The binder covered a surface of a dienelactone hydrolase family protein from Bacillaceae made up of an exposed β-strand, the helices on either side of it and the adjoining loops. The starting design, a 68-residue minibinder, paired its fourth strand with that target strand, while its third strand and its helix met the surrounding surface. All structures were computed, and every verdict on binding rested on an assessment of those modelled interfaces rather than on measurement.

Target sequence: MVHLRKSKCVVVLIHEIYGVNEHMKYMTDIITEWGIDVRCPNLLDKDQVYSYEEEEQAYGNFMLNIGVEKGALRIKSYVENLKIHYEKVYLLGYSVGATMAWLCSEDVIVNGIVGYYGSRIRDHMHIIPKCPTLLFFSDIEKSFNVQALTQKIIESNNENISIQIFSAKHGFANPYSLQFDKQFFVHSLQLTRDFLTNETPLVYEEERN

Starting binder sequence: MTVEYRESDEDHEVTAKIDREEGLARIELRVIRKGKTQYLYIYAPEEEAEEKLRELFENFRRFLRRLR

Structure prediction before any mutation:
Amino acid sequence: MVHLRKSKCVVVLIHEIYGVNEHMKYMTDIITEWGIDVRCPNLLDKDQVYSYEEEEQAYGNFMLNIGVEKGALRIKSYVENLKIHYEKVYLLGYSVGATMAWLCSEDVIVNGIVGYYGSRIRDHMHIIPKCPTLLFFSDIEKSFNVQALTQKIIESNNENISIQIFSAKHGFANPYSLQFDKQFFVHSLQLTRDFLTNETPLVYEEERN
Amino acid sequence: MTVEYRESDEDHEVTAKIDREEGLARIELRVIRKGKTQYLYIYAPEEEAEEKLRELFENFRRFLRRLR
Repeated sequence: MVHLRKSKCVVVLIHEIYGVNEHMKYMTDIITEWGIDVRCPNLLDKDQVYSYEEEEQAYGNFMLNIGVEKGALRIKSYVENLKIHYEKVYLLGYSVGATMAWLCSEDVIVNGIVGYYGSRIRDHMHIIPKCPTLLFFSDIEKSFNVQALTQKIIESNNENISIQIFSAKHGFANPYSLQFDKQFFVHSLQLTRDFLTNETPLVYEEERN
Repeated sequence: MTVEYRESDEDHEVTAKIDREEGLARIELRVIRKGKTQYLYIYAPEEEAEEKLRELFENFRRFLRRLR
């Protein structure tokens, strides 16, 4: 008889200012194909999804009515409920979602985070991640000095943090963005997959019937 | 040969080199400090790789010396 140990692992996708859009659905499908459960809670106060042409409205709504600190508290509560059913909970966030994932990384209930272009992490360097932390940054960003941020992260001397910088613009990992860079997207996706699957037990898995 | 920069003293070791992975120039910075090792990676077009490597090494080398 083959003994199978089922890993109960979930990724919480944390959306950008636009809500649970086609980018989030696309990533849900990809991660599900890796054999990992996915949840993408809607952090907006309504069911509306903003288009990228509505950036100013989406940004204003997020900053005035949600904010990264309150959003992170909602994510922490969401993870607490998931831990009832899952042994491991990972956060995968984009832009403001990466900053919210960072804000959650000190909590022992979070097993790891992946953050894409979380430029506002620079405002929260008092956070000391207690879980594996994979960060992707763009080196071409207006009004954001990625070199200064990475120096602060190196100064923290925290082995949990891995930093990957691409010669690309904010949004390089979003197939629905004008800034999409397929080569960098594919490479970052491979690193993300390796990160998420290396934390999963790999003895055997059997499909439930 | 792969271009590599290295500095080692009693407080830290920093190594910066170019590596190739899946058609990208991958620039690796490795920092060993206070008994811990940290990595930083930059992915860039091949024609920019050597200049970015030198800048990365010099910036972090000076930065680490200021932390002493």

Below, residues numbered up to 68 belong to the binder and all higher numbers to the target. Each mutant was built on and compared with the current lead, the best design up to that point.

## Mutant 1

Lys36→Ser with Leu67→Phe was predicted to be harmful. On the fourth strand, Lys36 had rested against target Asn157 and Glu159; serine kept the Glu159 contact and hydrogen-bonded to Asn157. On the helix, Phe67 lost the contact that leucine had made with Glu155. Several hydrogen bonds elsewhere also shifted, so neither mutation could be blamed alone. The starting design remained the current lead.

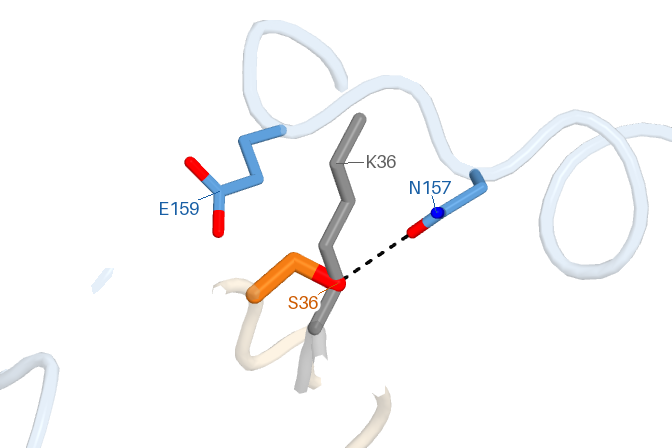
Lys36→Ser beside target Asn157 and Glu159, with the old side chain in gray, the new one in orange and target residues in blue. Only one of the repeated predictions is pictured each time, with dashes for its possible hydrogen bonds; the discussion ignores those that don't recur across predictions.

## Mutant 2

Together, Tyr39→Phe, Tyr43→Gly and Leu67→Met were predicted to be very harmful and were discarded. Tyr43, on the fourth strand, had lain against target Gln164, Phe166 and His187, hydrogen-bonding to Gln164 and His187. Glycine retained only the backbone pairing with Ile165 and Ser167. Because Phe39 added backbone pairing with Ile163 and Met67 still touched Glu155, removal of the Tyr43 side chain was the likeliest cause.

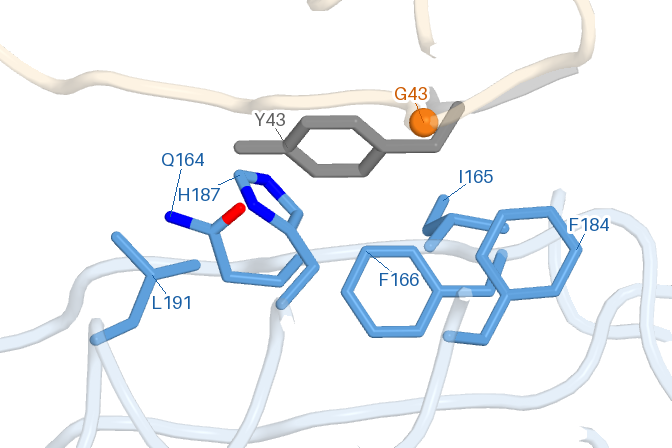
Tyr43→Gly with target Gln164, Phe166, His187 and their neighbours.

## Mutant 3

Ala44→Tyr plus Leu67→Lys was predicted to be strongly harmful, and the current lead stood. Lys67 formed a salt bridge with target Glu155, but the one between binder Lys52 and Asp139 disappeared, as did some Tyr43 contacts. Tyr44 only grazed Asp139 and Gln147. Its bulk may have disturbed this end of the fourth strand while offering little in return.

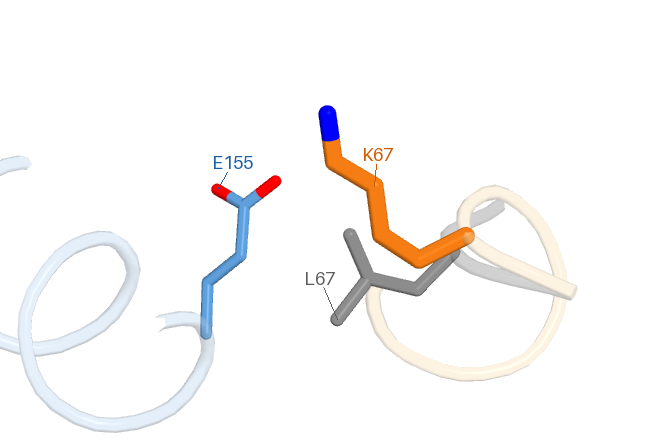
Leu67→Lys next to target Glu155.

## Mutant 4

Asp19→Ser and Glu21→Leu, both on the second strand, were predicted to be harmless but brought no gain and were not kept. Position 19 had no stable target contact in either form. Leu21 settled against target His187, which glutamate had only brushed, while binder Phe60 lost contact with Thr150.

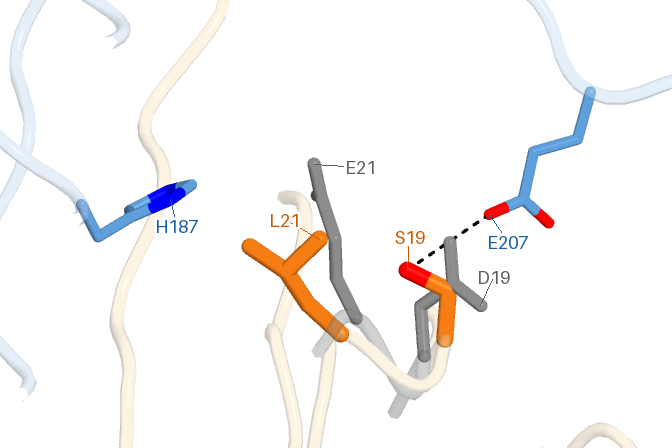
Glu21→Leu and Asp19→Ser with target His187 and Glu207.

## Mutant 5

The pair Glu4→Arg and Leu24→Phe was predicted to be helpful and gave a new current lead. On the third strand, Leu24 had touched target Gln183 and Phe184; phenylalanine kept both and also reached His187. A broader aromatic side chain plausibly suited the rings on this target helix. Arg4, on the first strand, made no lasting target contact, although its contribution was not tested separately.

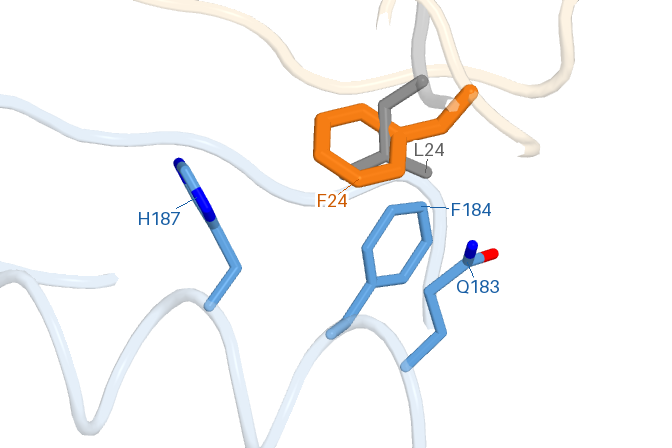
Leu24→Phe facing target Gln183, Phe184 and His187.

## Mutant 6

Glu10→Pro combined with Phe60→Tyr was predicted to be helpful, and both were carried forward. On the helix, Tyr60 preserved the packing of phenylalanine against target Gln151 and Ile154 and added hydrogen bonds to Thr150 and the Gln151 backbone. Tyrosine appeared to suit a patch where polar groups bordered a hydrophobic side chain. Binder Asn59 also engaged Gln147, while Arg33 lost its bond to the Ile154 backbone. Pro10 had no stable target contact but may have stiffened its loop.

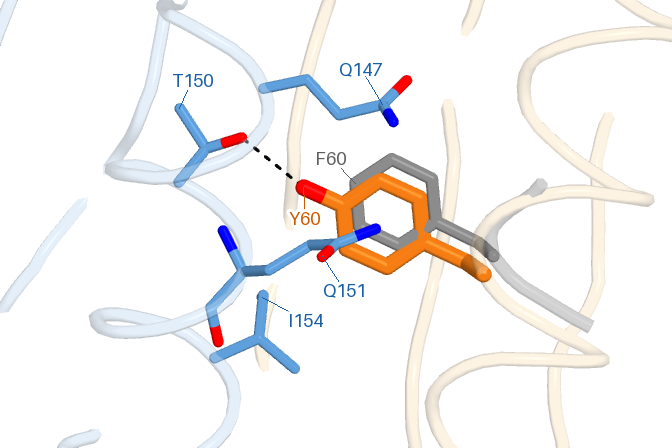
Phe60→Tyr among target Gln147, Thr150, Gln151 and Ile154.

## Mutant 7

Introducing Gly23→Tyr and Leu40→Ile was predicted to be harmless, with too little change to replace the current lead. Leu40, on the fourth strand, had contacted target Thr150, Ile163 and Ile165, whereas isoleucine contacted Ile154 and Ile163. Tyr23, in a loop, leaned on Gln183. Binder Phe24 and Val31 meanwhile let go of Gln183 and Ile154, respectively, suggesting that packing had merely been redistributed.

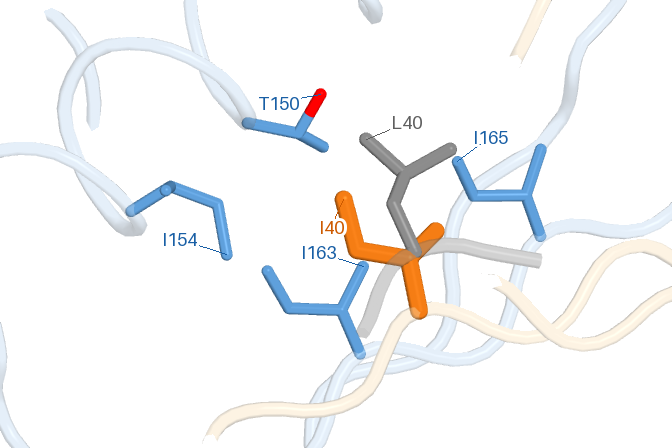
Leu40→Ile with target Thr150, Ile154, Ile163 and Ile165.

## Mutant 8

Lys17→Ala, Glu21→Leu and Ile42→Val were jointly predicted to be helpful, and all three entered the current lead. On the fourth strand, Val42 sat against target Ile165 as isoleucine had. On the second, position 17 still made no stable target contact, and Leu21 only brushed His187. Binder Arg33 regained its bond to the Ile154 backbone, but the contacts did not clearly explain the gain, and Glu21→Leu had already appeared in the neutral mutant 4.

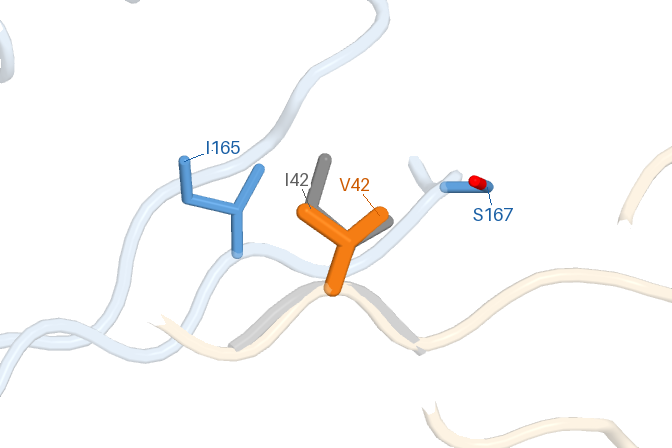
Ile42→Val beside target Ile165 and Ser167.

## Mutant 9

Gly23→Gln with Leu40→Tyr was predicted to be severely harmful and was dropped. The binder could no longer be placed reliably on the target, so no new contacts could be assigned. Leu40 had nestled against target Ile163 and Ile165, while Gly23 had scarcely met Gln183. Since position 23 had tolerated tyrosine, the more probable fault was a large, polar-tipped ring at position 40 crowding the paired strands.

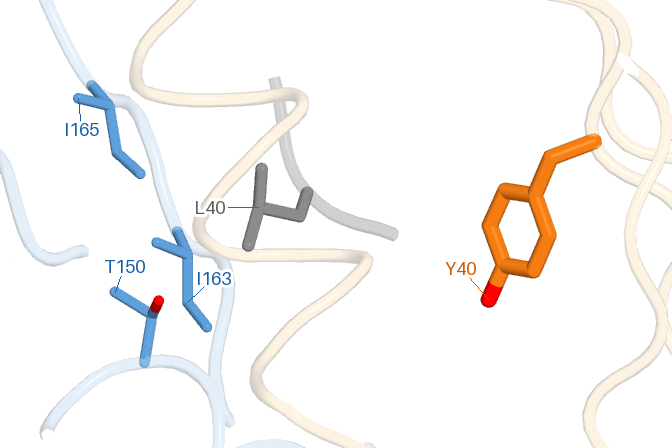
Leu40→Tyr, laid onto the earlier design's pose, with target Thr150, Ile163 and Ile165.

## Mutant 10

The combination of Arg33→Tyr and Tyr43→Leu was predicted to be harmful, leaving the current lead in place. Arg33, on the third strand, had hydrogen-bonded to the backbone of target Ile154 and Glu155 and, through its own backbone, to Asn157; tyrosine only skimmed these residues. Leu43 maintained the strand pairing and the packing against Phe166, Phe184 and His187, but lost both the hydrogen bond and the packing with Gln164. Either site could have accounted for the decline.

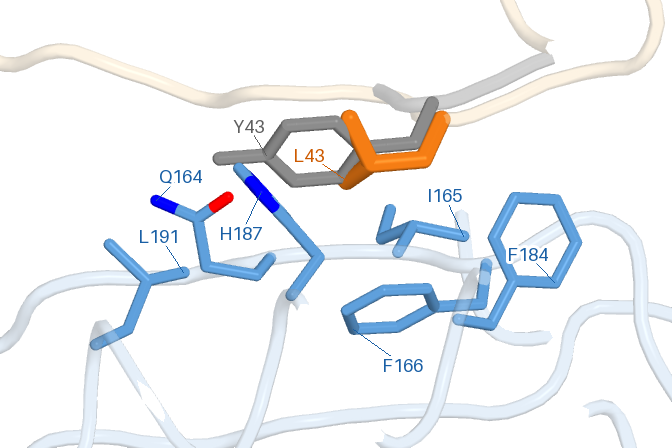
Tyr43→Leu with target residues including Gln164, Phe166, Phe184 and His187.

## Mutant 11

Leu40→Val and Tyr43→Arg were predicted to be harmful as a pair and were not retained. Val40 touched target Ile154 and Ile163 but not Ile165, much as the tolerated isoleucine had. Arg43 kept the strand pairing and a hydrogen bond to Gln164, yet no longer lay against Gln164 or His187. This suggested that the tyrosine ring mattered beyond its hydrogen bond, although the smaller Val40 and the loss of some Arg33 bonds may have contributed.

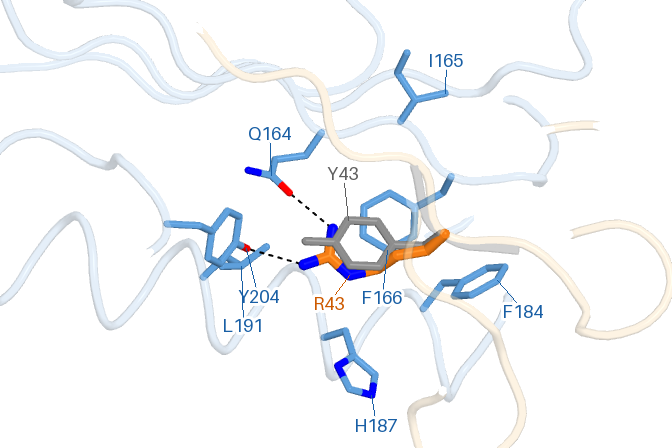
Tyr43→Arg near target Gln164, Phe166, Phe184, His187 and Tyr204.

## Mutant 12

A mutant carrying Arg33→Gln, Gln38→Lys and Phe63→Arg was predicted to be harmful and was set aside. The shorter Gln33 lacked arginine's bonds to the backbone of target Ile154 and Glu155. On the fourth strand, Lys38 still bonded to the Ile154 backbone and gained a bond to Asn157, but stopped packing against Ile154. On the helix, Arg63 traded packing against Gln151 and Glu155 for a salt bridge with Glu155, and Asn59 lost Gln147. As in mutant 3, a new charge pair at Glu155 apparently did not offset the accompanying losses.

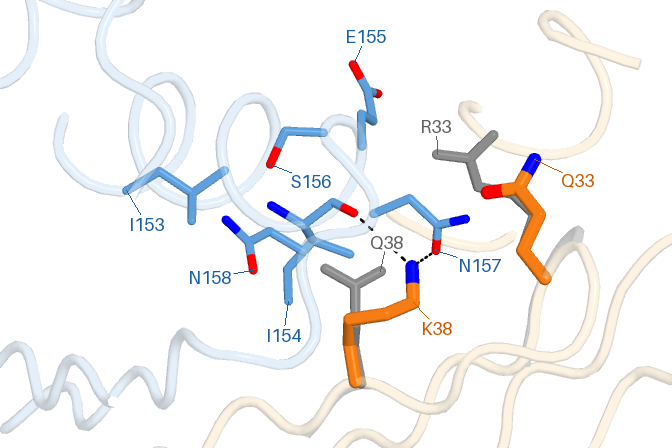
Gln38→Lys and Arg33→Gln along the target segment from Ile153 to Asn158.

## Mutant 13

Val31→Phe plus Asn59→Asp was predicted to be harmless, though no improvement, so the current lead was unchanged. On the third strand, Phe31 contacted target Ile154 as valine had. Asp59 gave up the hydrogen bond and packing with Gln147, and binder Gln38 and Tyr60 also lost hydrogen bonds. New contacts, including a bond from Tyr43 to His187, may have compensated.

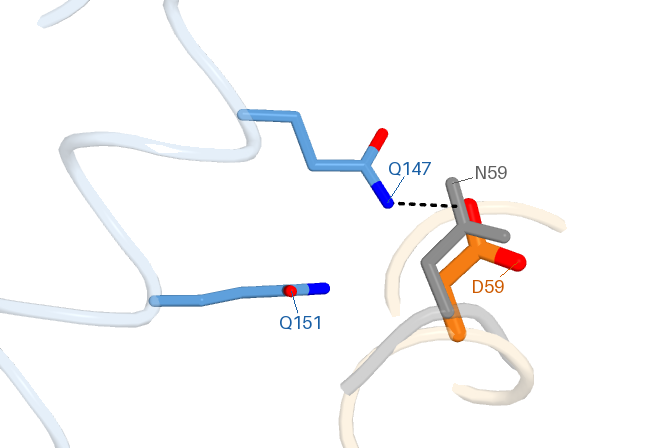
Asn59→Asp with target Gln147 and Gln151.

## Mutant 14

Taken together, Gly23→Tyr, Lys34→Gly and Asn59→Ala were predicted to be neutral and were not adopted. Tyr23 again rested on target Gln183, and loop position 34 only grazed Asn157 with or without a side chain. Ala59 lost the hydrogen bond to Gln147, while binder Lys36 gained one to the Asn157 backbone and Tyr43 one to His187. Together with mutant 13, this implied that the Gln147 bond was dispensable.

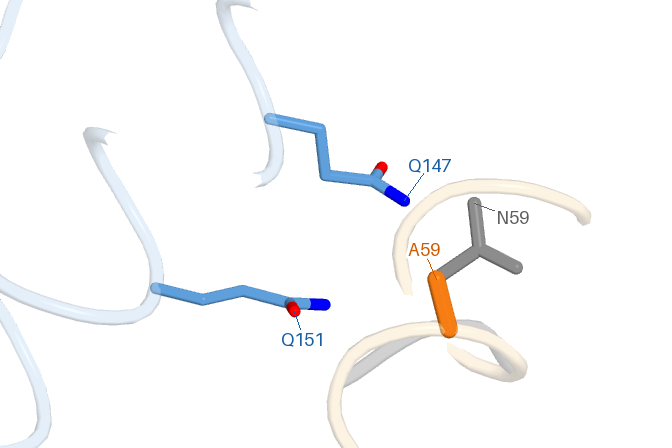
Asn59→Ala opposite target Gln147 and Gln151.

## Mutant 15

Leu21→Gln with Gln38→Asn was predicted to be harmless but offered no advantage, and neither mutation was kept. Gln21 lost a marginal contact with target His187. The shorter Asn38 no longer reached Ile154 but stayed against Asn157 and hydrogen-bonded to it, perhaps a roughly even exchange. Binder Arg33 also lost its bond to the Ile154 backbone.

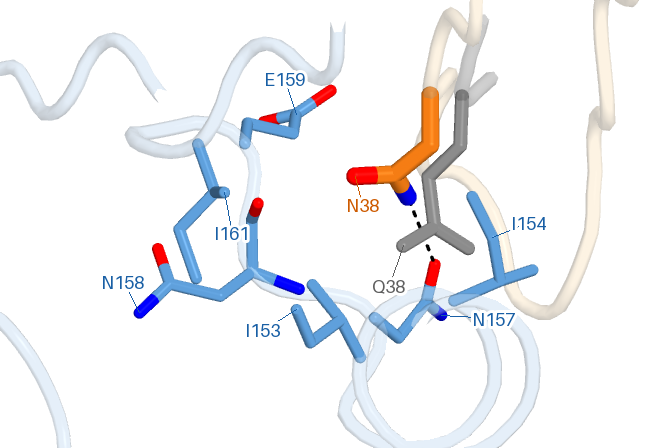
Gln38→Asn with target Ile154, Asn157 and surrounding residues.

## The final design and what the predictions favored

Mutant 8 was the best design overall, with a confidently modelled interface and predicted binding far better than that of the start. It carried Glu4→Arg, Glu10→Pro, Lys17→Ala, Glu21→Leu, Leu24→Phe, Ile42→Val and Phe60→Tyr.

Final binder sequence: MTVRYRESDPDHEVTAAIDRLEGFARIELRVIRKGKTQYLYVYAPEEEAEEKLRELFENYRRFLRRLR

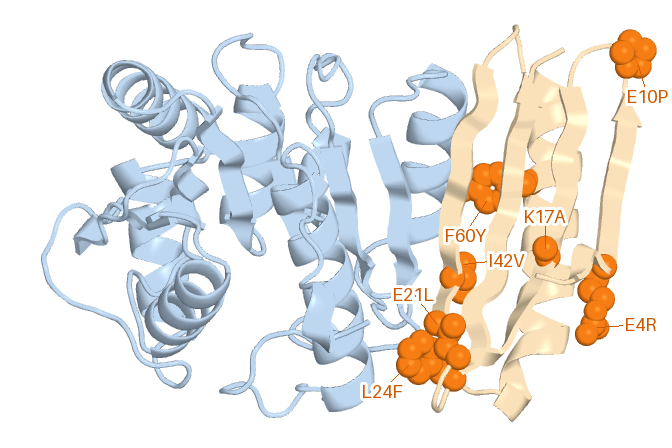
The final complex, with the target in pale blue, the binder in pale orange and side chains that differ from the start as orange spheres.

Because mutations always came in groups, the preferences at single positions remained inferences. The predictions favored a binder strand whose backbone, at positions 41 and 43, paired with target Ile163, Ile165 and Ser167. Along that strand they favored a medium aliphatic side chain at position 40, either leucine or isoleucine, and valine or isoleucine at 42. Tyrosine was preferred at 43, where it combined a hydrogen bond to Gln164 with packing against Phe166, Phe184 and His187.

On the flanks, the predictions favored phenylalanine at binder position 24 against target Phe184 and His187, tyrosine at 60 against Thr150, Gln151 and Ile154, and arginine at 33 to reach the backbone of Ile154 and Glu155. Positions 21, 23, 31 and 59 accepted other residues, and 38 accepted asparagine. The changes to avoid, on this computed evidence, were replacing Tyr43 or Arg33, placing a bulky ring at 40 or 44, and giving up existing contacts for a salt bridge to Glu155.